Mutating a minibinder against a bacterial tetraphosphatase

The target is the symmetrical bis(5'-nucleosyl)-tetraphosphatase from Alicyclobacillaceae, possibly one domain of it: MILEDIIDAVKDELSVQRFAHTRGVAETAEALAVRFGADPEKAKTAGWIHDIAREWSVDRAQDFARKIDVPQGFSQVPTLLHGPIAAYMLQHRFGLKDEDTANAVKYHTTGRAGMSLLEKVVCLADAIEPGRDFPDVPKIRDLATRDINRALAESFDSVIRFLLEEHRIILPLTVTTRNDLWRQVENGYDD

The starting binder has 65 residues: METKEEKKRKEAIKEILYDIRDYFIPEEIDEVEEEGGETAEGKRRIAMYRMMQLMISAIIRLLSR

The predicted pose of the binder on its target:
Amino acid sequence: MILEDIIDAVKDELSVQRFAHTRGVAETAEALAVRFGADPEKAKTAGWIHDIAREWSVDRAQDFARKIDVPQGFSQVPTLLHGPIAAYMLQHRFGLKDEDTANAVKYHTTGRAGMSLLEKVVCLADAIEPGRDFPDVPKIRDLATRDINRALAESFDSVIRFLLEEHRIILPLTVTTRNDLWRQVENGYDD
Amino acid sequence: METKEEKKRKEAIKEILYDIRDYFIPEEIDEVEEEGGETAEGKRRIAMYRMMQLMISAIIRLLSR
């Protein structure tokens, strides 16, 4: 019911290409959730909604964001707004109030320090869904079979490398997430 | 063929409809839920709002190419 309504809305909002990506993320997130012990239905739902506002104009996204709570700093970088907007829609347009699912959607682009397992699953699914073909993706997919933290850490390094090469702004939160993930990889050896 | 003024008018209408569907109606549903969303009356009011959202989506599709 709620998921069917979300999929219908996503179909209305997204190009054919972005819809295919979104489906891939939802399916990949569900599979990763089963593998790593997160809730598969929450992961699937987060995957389906995560990009619903991705193709909104900057003006539309900014106007909407002024009316809702967005994380500190997100309103100043329009490319970040689709996460918080999708999270608001999940809870308020579609009535799914679960905070873990909303946070997985809200922070899916940047991550954050201390991500839950569900948040990690959704972030990783966005990076490795079958339509991705960037050079590092085979390595990240291999790691994703057994070590979610290392897979994500490598994924964030890949994103940062790309942003550096393109001379694009690197958001401080993205760097925070990257550093937190590598710290977790290091701490895994102390268990 | 659509003039520039007609296209601007359609986009302005769509922006109003987006705000109603995606913000104002959800805020009203939240109020109904706080007042007793699980009662028969609450469920009927929420169903009415959900139908209004579907109707707005249909109008937006008609305004789009």
């Amino acid at each position: 019911m709620i998921l069917e309504d979300i999929i219908d809305a996503v179909k209305d909002e997204l190009s054919v290409q972005r819809f295919a990506h979104t489906r891939g993320v939802a399916e990949t997130a569900e599979a990763l959730a089963v593998r790593f012990g997160a809730d598969p239905e929450k992961a699937k739902t987060a995957g389906w909604i995560h990009d619903i506002a991705r193709e909104w104009s900057v003006d539309r996204a900014q106007d909407f964001a002024r009316k809702i709570d967005v994380p500190q700093g997100f309103s100043q970088v329009p490319t970040l707004l689709h996460g918080p907007i999708a999270a608001y829609m999940l809870q308020h347009r579609f009535g799914l109030k679960d905070e873990d699912t909303a946070n997985a959607v809200k922070y899916h682009t940047t991550g954050r320090a201390g991500m839950s397992l569900l948040e990690k699953v959704v972030c990783l699914a966005d990076a490795i869904e079958p339509g991705r073909d960037f050079p590092d993706v085979p390595k990240i997919r291999d790691l994703a079979t057994r070590d979610i933290n290392r897979a994500l850490a490598e994924s964030f390094d890949s994103v940062i490398r790309f942003l550096l090469e393109e001379h694009r702004i690197i958001l401080p939160l993205t760097v925070t997430t990257r550093n937190d993930l590598w710290r977790q990889v290091e701490n895994g050896y102390d268990d | 063929m659509e003039t520039k003024e007609e296209k601007k008018r359609k986009e302005a209408i769509k922006e109003i409809l987006y705000d109603i569907r995606d913000y104002f109606i959800p805020e009203e549903i939240d109020e109904v839920e706080e007042e007793g969303g699980e009662t028969a009356e609450g469920k009927r009011r929420i169903a009415m709002y959900r139908m209004m959202q579907l109707m707005i989506s249909a109008i937006i599709r008609l305004l789009s190419r």

The site on the target is mostly helical. It includes acidic Asp12 and Glu13, basic Arg60, Lys67, Arg93 and Lys97, and the side chains of Phe64, Ile68, Tyr88, Met89 and His92. The binder faces it with two helices.

All structures and binding effects described here are computed, and none has been measured. Each design mutates the working design, meaning the best one so far, and is compared with it.

1. What does Q53R do? Gln53, in the binder's second helix, only grazes target Arg93. The predicted effect is negative, and the starting sequence remains the working design. The variant has no reliable placement on the target, so its contacts are unknown. A positive charge beside Arg93 would plausibly be repelled.

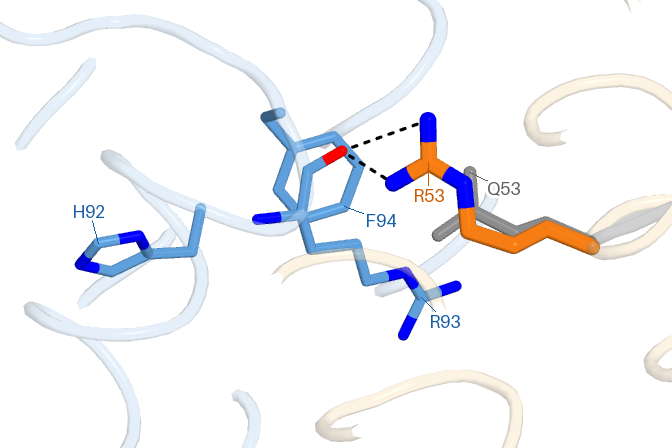
Q53R near target His92, Arg93 and Phe94, with the old side chain in gray, the new one in orange and target residues in blue. The close-ups each come from a single predicted structure, whose polar contacts are dashed; some don't hold up in repeat predictions, and the text doesn't count them.

2. How do D22N and R50N fare together? Asp22, in the binder's first helix, forms salt bridges with target Arg60 and Arg93, rests against Phe64 and Met89, and lies near like-charged Glu13. Binder Arg50, in the second helix, hydrogen-bonds to the backbone of target Arg93. The modelled interaction gets weaker, and both mutations are dropped. No dependable pose emerges. Neutral asparagine cannot form Asp22's salt bridges and has less reach than Arg50, so either change could be responsible.

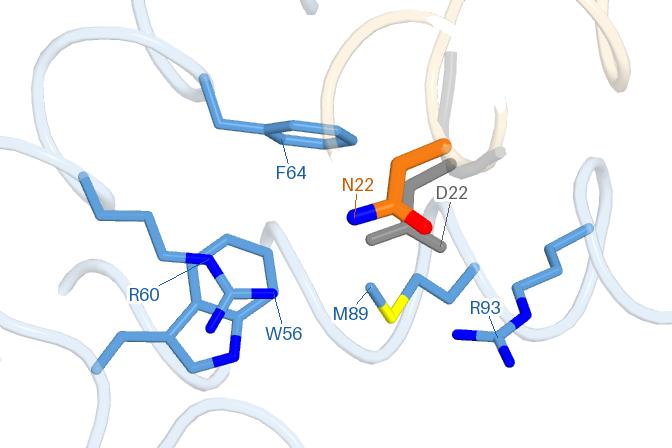
D22N, laid onto the earlier design's pose, with target Trp56, Arg60, Phe64, Met89 and Arg93.

3. What happens with D22E, Y23Q and E33R? All lie in the binder's first helix. Asp22 pairs with target Arg60 and Arg93, Tyr23 nestles against target Phe64, Lys67, Ile68 and Tyr88, and Glu33 forms a salt bridge with target Lys97. The combination is expected to reduce affinity and is set aside. Its position on the target is uncertain. Lengthening the acid, removing the aromatic ring or facing a lysine with a positive charge could each contribute.

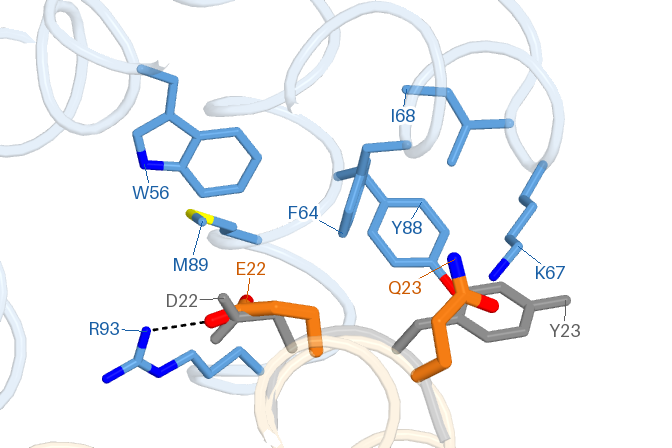
D22E and Y23Q with target Trp56, Phe64, Lys67, Ile68, Tyr88, Met89 and Arg93.

4. How does Y18W affect the interface? Tyr18, in the binder's first helix, lies against target Arg60. The predicted effect is positive, and this becomes the working design. Trp18 keeps the same partner. Its larger ring system probably offers more surface to the arginine, whose flat, charged end interacts well with aromatic faces.

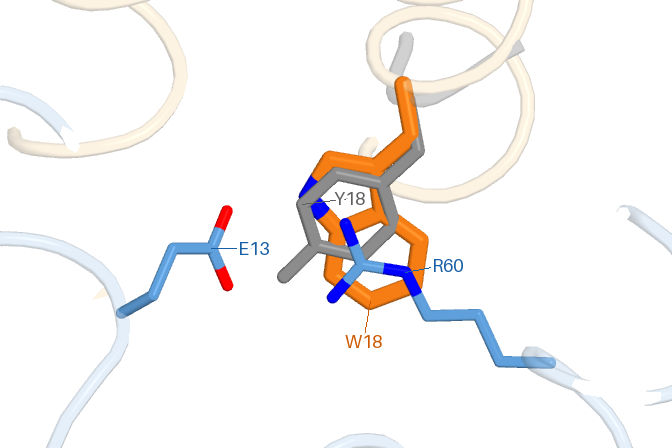
Y18W with target Glu13 and Arg60.

5. What follows from R61I? Arg61, late in the binder's second helix, forms a salt bridge with target Asp12. The modelled interaction gets weaker, so arginine stays. Ile61 hardly reaches Asp12, and the loss of the charge pair is the likely cost.

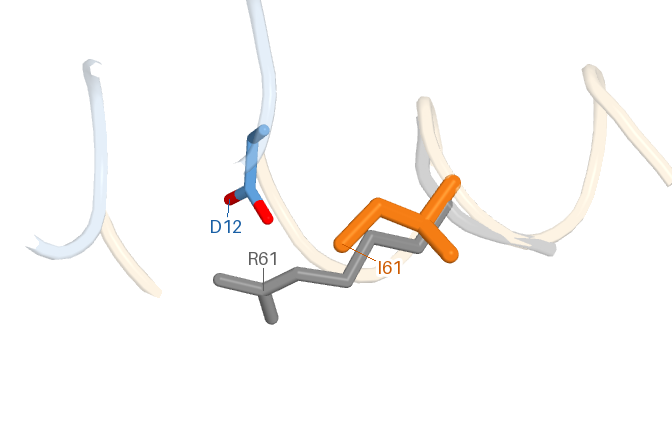
R61I with target Asp12.

6. And what about R61L? It replaces the same partner of target Asp12 with leucine, which generally suits helices better than isoleucine does. The mutation is expected to reduce affinity and is not kept. Leu61 does sit against Asp12, which suggests that nonpolar contact is a poor substitute for an opposite charge here.

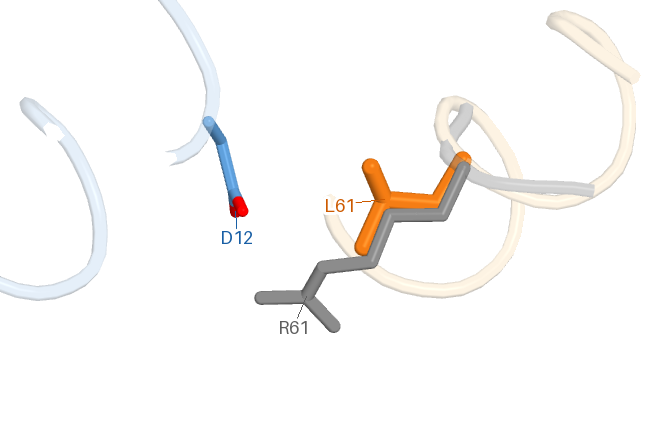
R61L with target Asp12.

7. What is the effect of S57A? Ser57, in the binder's second helix, makes only glancing contact with target Arg93. The predicted effect is negative, and serine is retained. Ala57 has no lasting contact with the target. The serine hydroxyl may be a useful polar neighbor for the arginine, although so faint a contact leaves that explanation tentative.

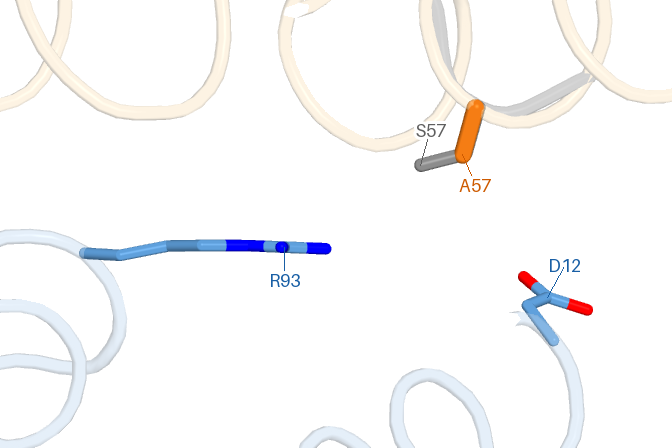
S57A with target Asp12 and Arg93.

8. What do Y23F and E34K do as a pair? Binder Tyr23 lies against target Phe64, Lys67, Ile68 and Tyr88, while Glu34, further along the first helix, has no regular partner on the target. The modelled interaction gets stronger, and both mutations join the working design. Phe23 keeps the same neighbors, and Lys34 stays clear of the target. Elsewhere, binder Ser57 gains a hydrogen bond to target Arg93, binder Arg21 loses its salt bridge with target Glu13, and binder Asp22 loses its contacts with target Met89 and Arg93. A ring without a hydroxyl may suit this largely nonpolar patch, but the charge reversal at position 34 could also matter.

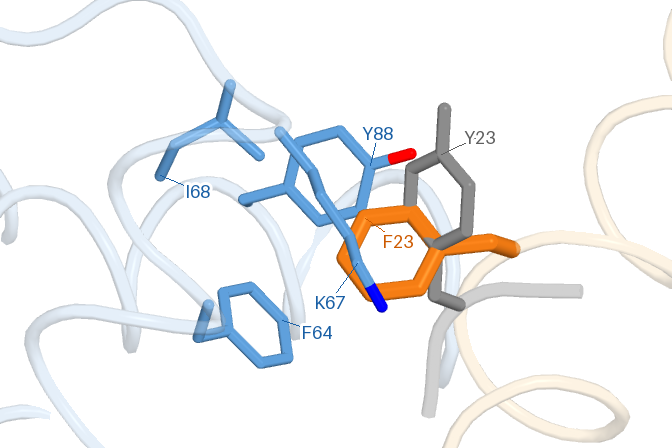
Y23F with target Phe64, Lys67, Ile68 and Tyr88.

9. How does the binder respond to R61P? In the working design, Arg61 both leans on target Asp12 and forms a salt bridge with it. The predicted effect is strongly negative, and the mutation is discarded. The binder cannot be placed with confidence. Proline removes the charge and also lacks the backbone NH that a helix uses for hydrogen bonding, so it probably distorts the helix as well.

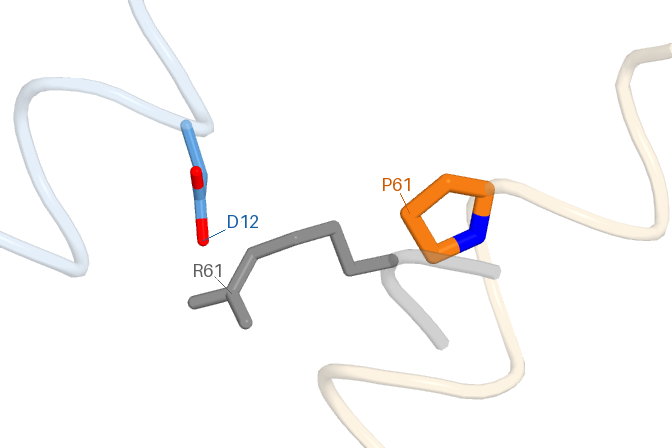
R61P with target Asp12.

10. What comes of combining W18Y, F23Y and L54A? Binder Trp18 rests on target Arg60, and Phe23 on the patch around target Phe64. Leu54, in the binder's second helix, currently touches target Asp5. The modelled interaction gets much weaker, and the working design stands. Tyr18 still meets Arg60, but Tyr23 misses Ile68 and Ala54 loses touch with the target. Binder Arg50 and Ser57 lose hydrogen bonds to the target's His92 backbone and Arg93, respectively. Binder Arg21 and Asp22 gain salt bridges with target Glu13 and Arg60, though Asp22 also comes near like-charged Glu13. Undoing the earlier aromatic mutations is a likely cause, but Leu54's share cannot be separated here.

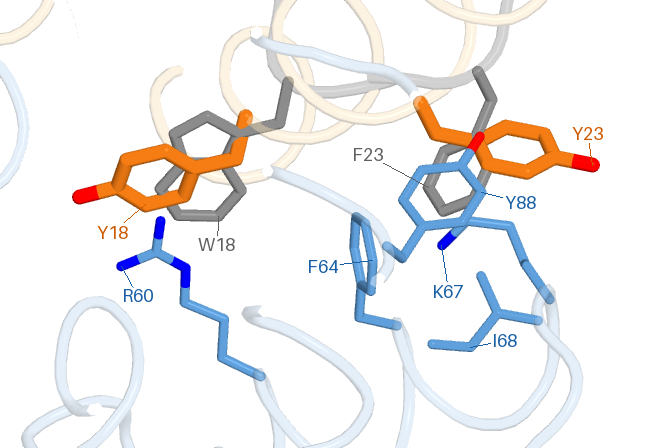
F23Y and W18Y with target Arg60, Phe64, Lys67, Ile68 and Tyr88.

11. Where do Q53E and R61Y lead? Binder Gln53 now lies against target Arg93, and binder Arg61 pairs with target Asp12. These mutations are expected to reduce affinity sharply, and neither is kept. There is no trustworthy pose to inspect. Losing the charge at position 61 fits the earlier results there, so this design says little about Glu53 alone.

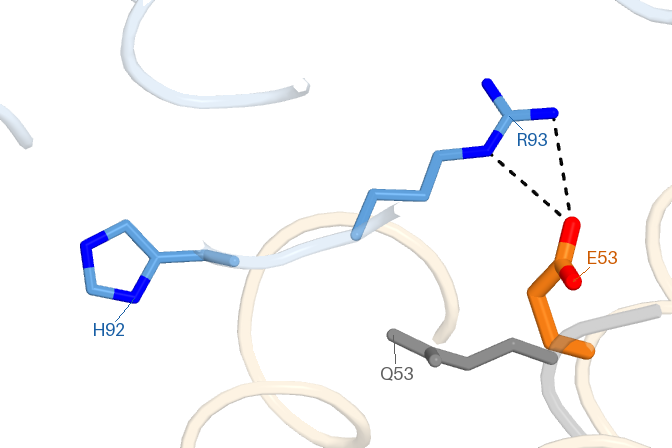
Q53E with target His92 and Arg93.

12. What do E2D, D30E and Q53D bring? Glu2, in the binder's opening loop, has no stable target contact. Asp30, in its first helix, forms a salt bridge with target Lys97, and Gln53 rests on target Arg93. The set is expected to enhance affinity and is carried forward as the working design. Asp2 stays off the target, Glu30 keeps the Lys97 bridge and adds a hydrogen bond to target His92, and Asp53 forms a salt bridge with Arg93. Binder Arg21 regains target Glu13, while binder Glu33 loses Lys97 and binder Arg50 loses its hydrogen bonds to the target backbone. Longer reach at position 30 and a complementary charge at 53 are both plausible reasons, and neither is tested alone.

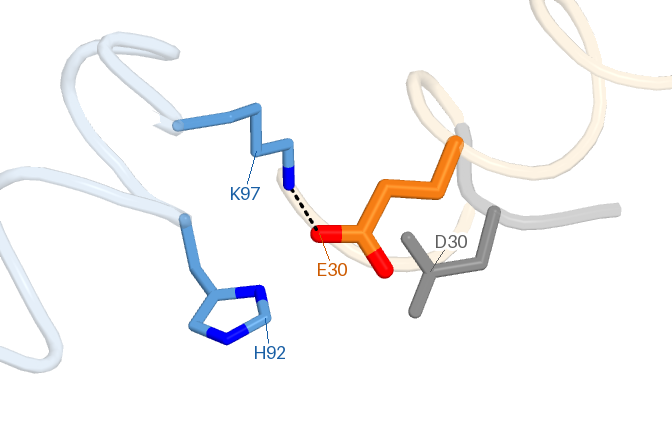
D30E with target His92 and Lys97.

13. Do T3S and T39S matter? Both threonines sit in binder loops and make no sustained contact with the target. The predicted effect is about neutral, and the working design is unchanged. The serines make no such contact either, so losing a methyl group at each position probably goes unnoticed at the interface.

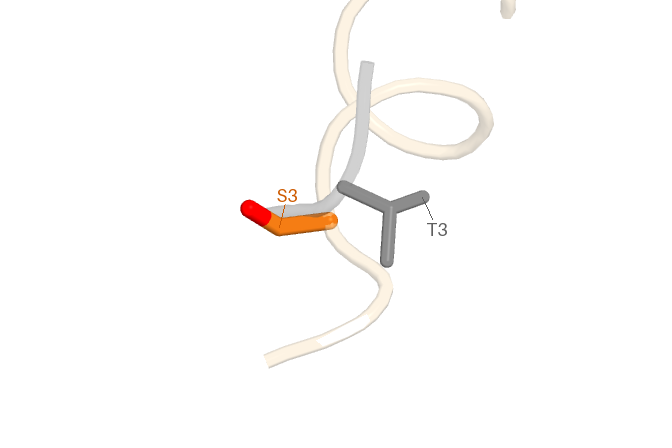
T3S, with no target residue close enough to be drawn.

14. What results from F24L and A40E? Phe24, in the binder's first helix, and Ala40, in its second, both lack a steady target partner. The modelled interaction stays much the same, and the pair is not adopted. Neither Leu24 nor Glu40 engages the target, which likely explains the indifference. Even the residue next to binder Phe23 can lie outside the interface.

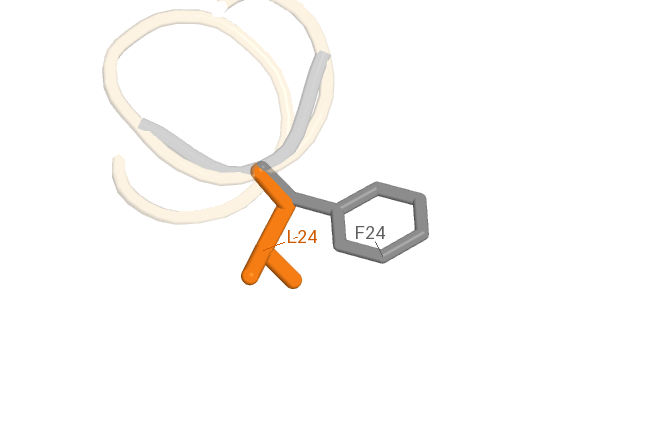
F24L, with no target residue close enough to be drawn.

15. How do R21V, E30D and D53E play out? Arg21, in the binder's first helix, forms a salt bridge with target Glu13 and leans on target Arg93, despite the like charges of Arg93 and Arg60 nearby. Binder Glu30 engages target His92 and Lys97, and binder Asp53 pairs with Arg93. The predicted effect is strongly negative, so all three are rejected. No convincing pose is found. Valine cannot pair with Glu13, and the changed lengths of the acids may misplace their charges, but the individual effects are unresolved.

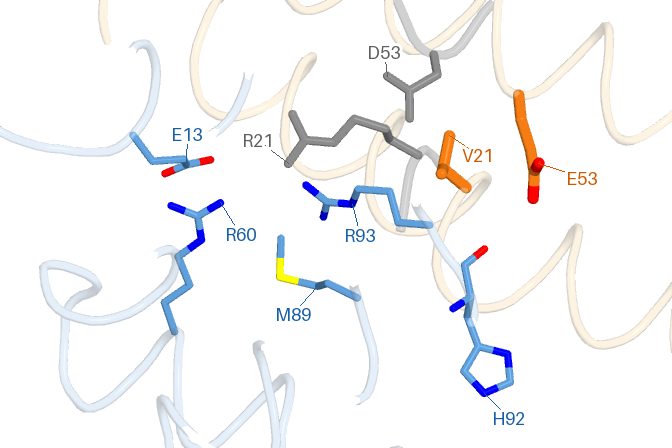
R21V and D53E with target Glu13, Arg60, Met89, His92 and Arg93.

16. What does K4E change? Lys4, at the start of the binder's first helix, has no persistent contact with the target. Expected affinity is essentially unchanged, and lysine stays. Glu4 also finds no partner, so the reversed charge is probably too remote to matter.

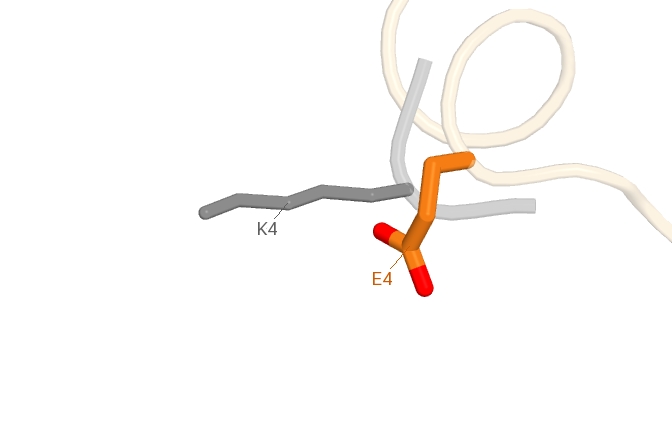
K4E, with no target residue close enough to be drawn.

17. What happens when T3S, M51E and L54A are combined? In the working design, neither the binder's loop residue Thr3 nor its second-helix residues Met51 and Leu54 hold a contact with the target. The modelled interaction is about as strong as before, and the mutations are left out. None of the replacements gains a contact. The tolerance of L54A here suggests that the aromatic changes mattered more in design 10, although the surrounding sequence differs.

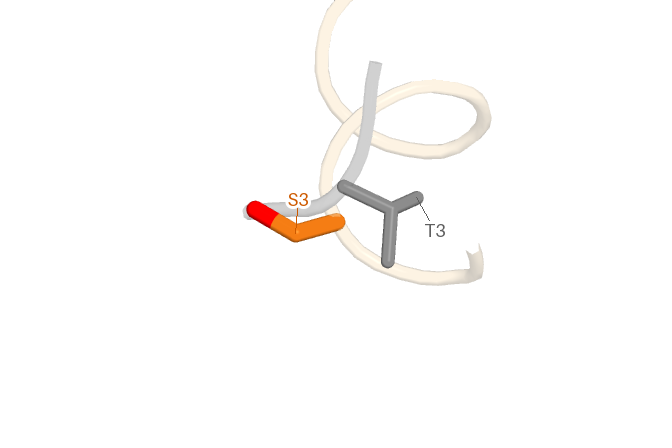
T3S, with no target residue close enough to be drawn.

The best design overall is design 12, which carries E2D, Y18W, Y23F, D30E, E34K and Q53D. It is predicted to bind far better than the starting sequence, and its interface is modelled with confidence. Its sequence is: MDTKEEKKRKEAIKEILWDIRDFFIPEEIEEVEKEGGETAEGKRRIAMYRMMDLMISAIIRLLSR

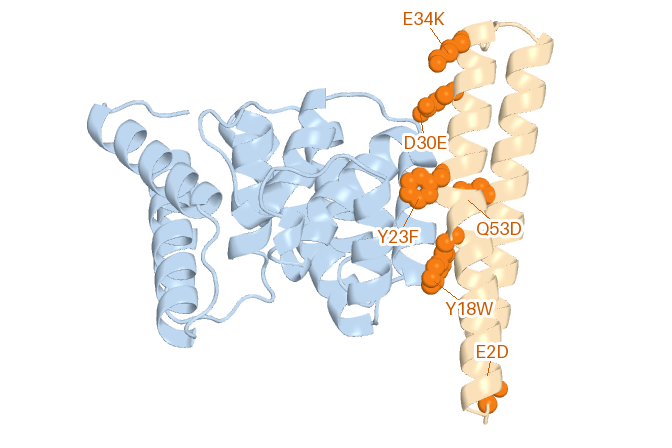
The final complex, with the target in pale blue, the binder in pale orange and side chains that differ from the start as orange spheres.

On the binder's first helix, the predictions favor tryptophan at position 18 against target Arg60, and phenylalanine at 23 against target Phe64, Lys67, Ile68 and Tyr88. Tryptophan's advantage is shown alone, whereas phenylalanine's comes alongside another mutation. Nearby, binder Asp19 pairs with target Lys67, Asp22 rests on target Phe64 and Pro26 on target His92, though none is varied by itself.

Around those rings, the predictions favor complementary charges and polar groups. Binder Arg61 faces target Asp12, and Arg21 faces target Glu13. Binder Glu30 reaches target His92 and Lys97, while Asp53 and the Ser57 hydroxyl meet target Arg93. Single mutations support Arg61 and Ser57, but the evidence for Arg21, Glu30 and Asp53 comes from combinations.

The predictions argue against arginine at binder position 53, alanine at 57, and nonpolar residues at 61, especially proline. Binder positions 3, 4, 24, 39, 40, 51 and 54 lie off the final interface and accept the substitutions tried with little predicted change.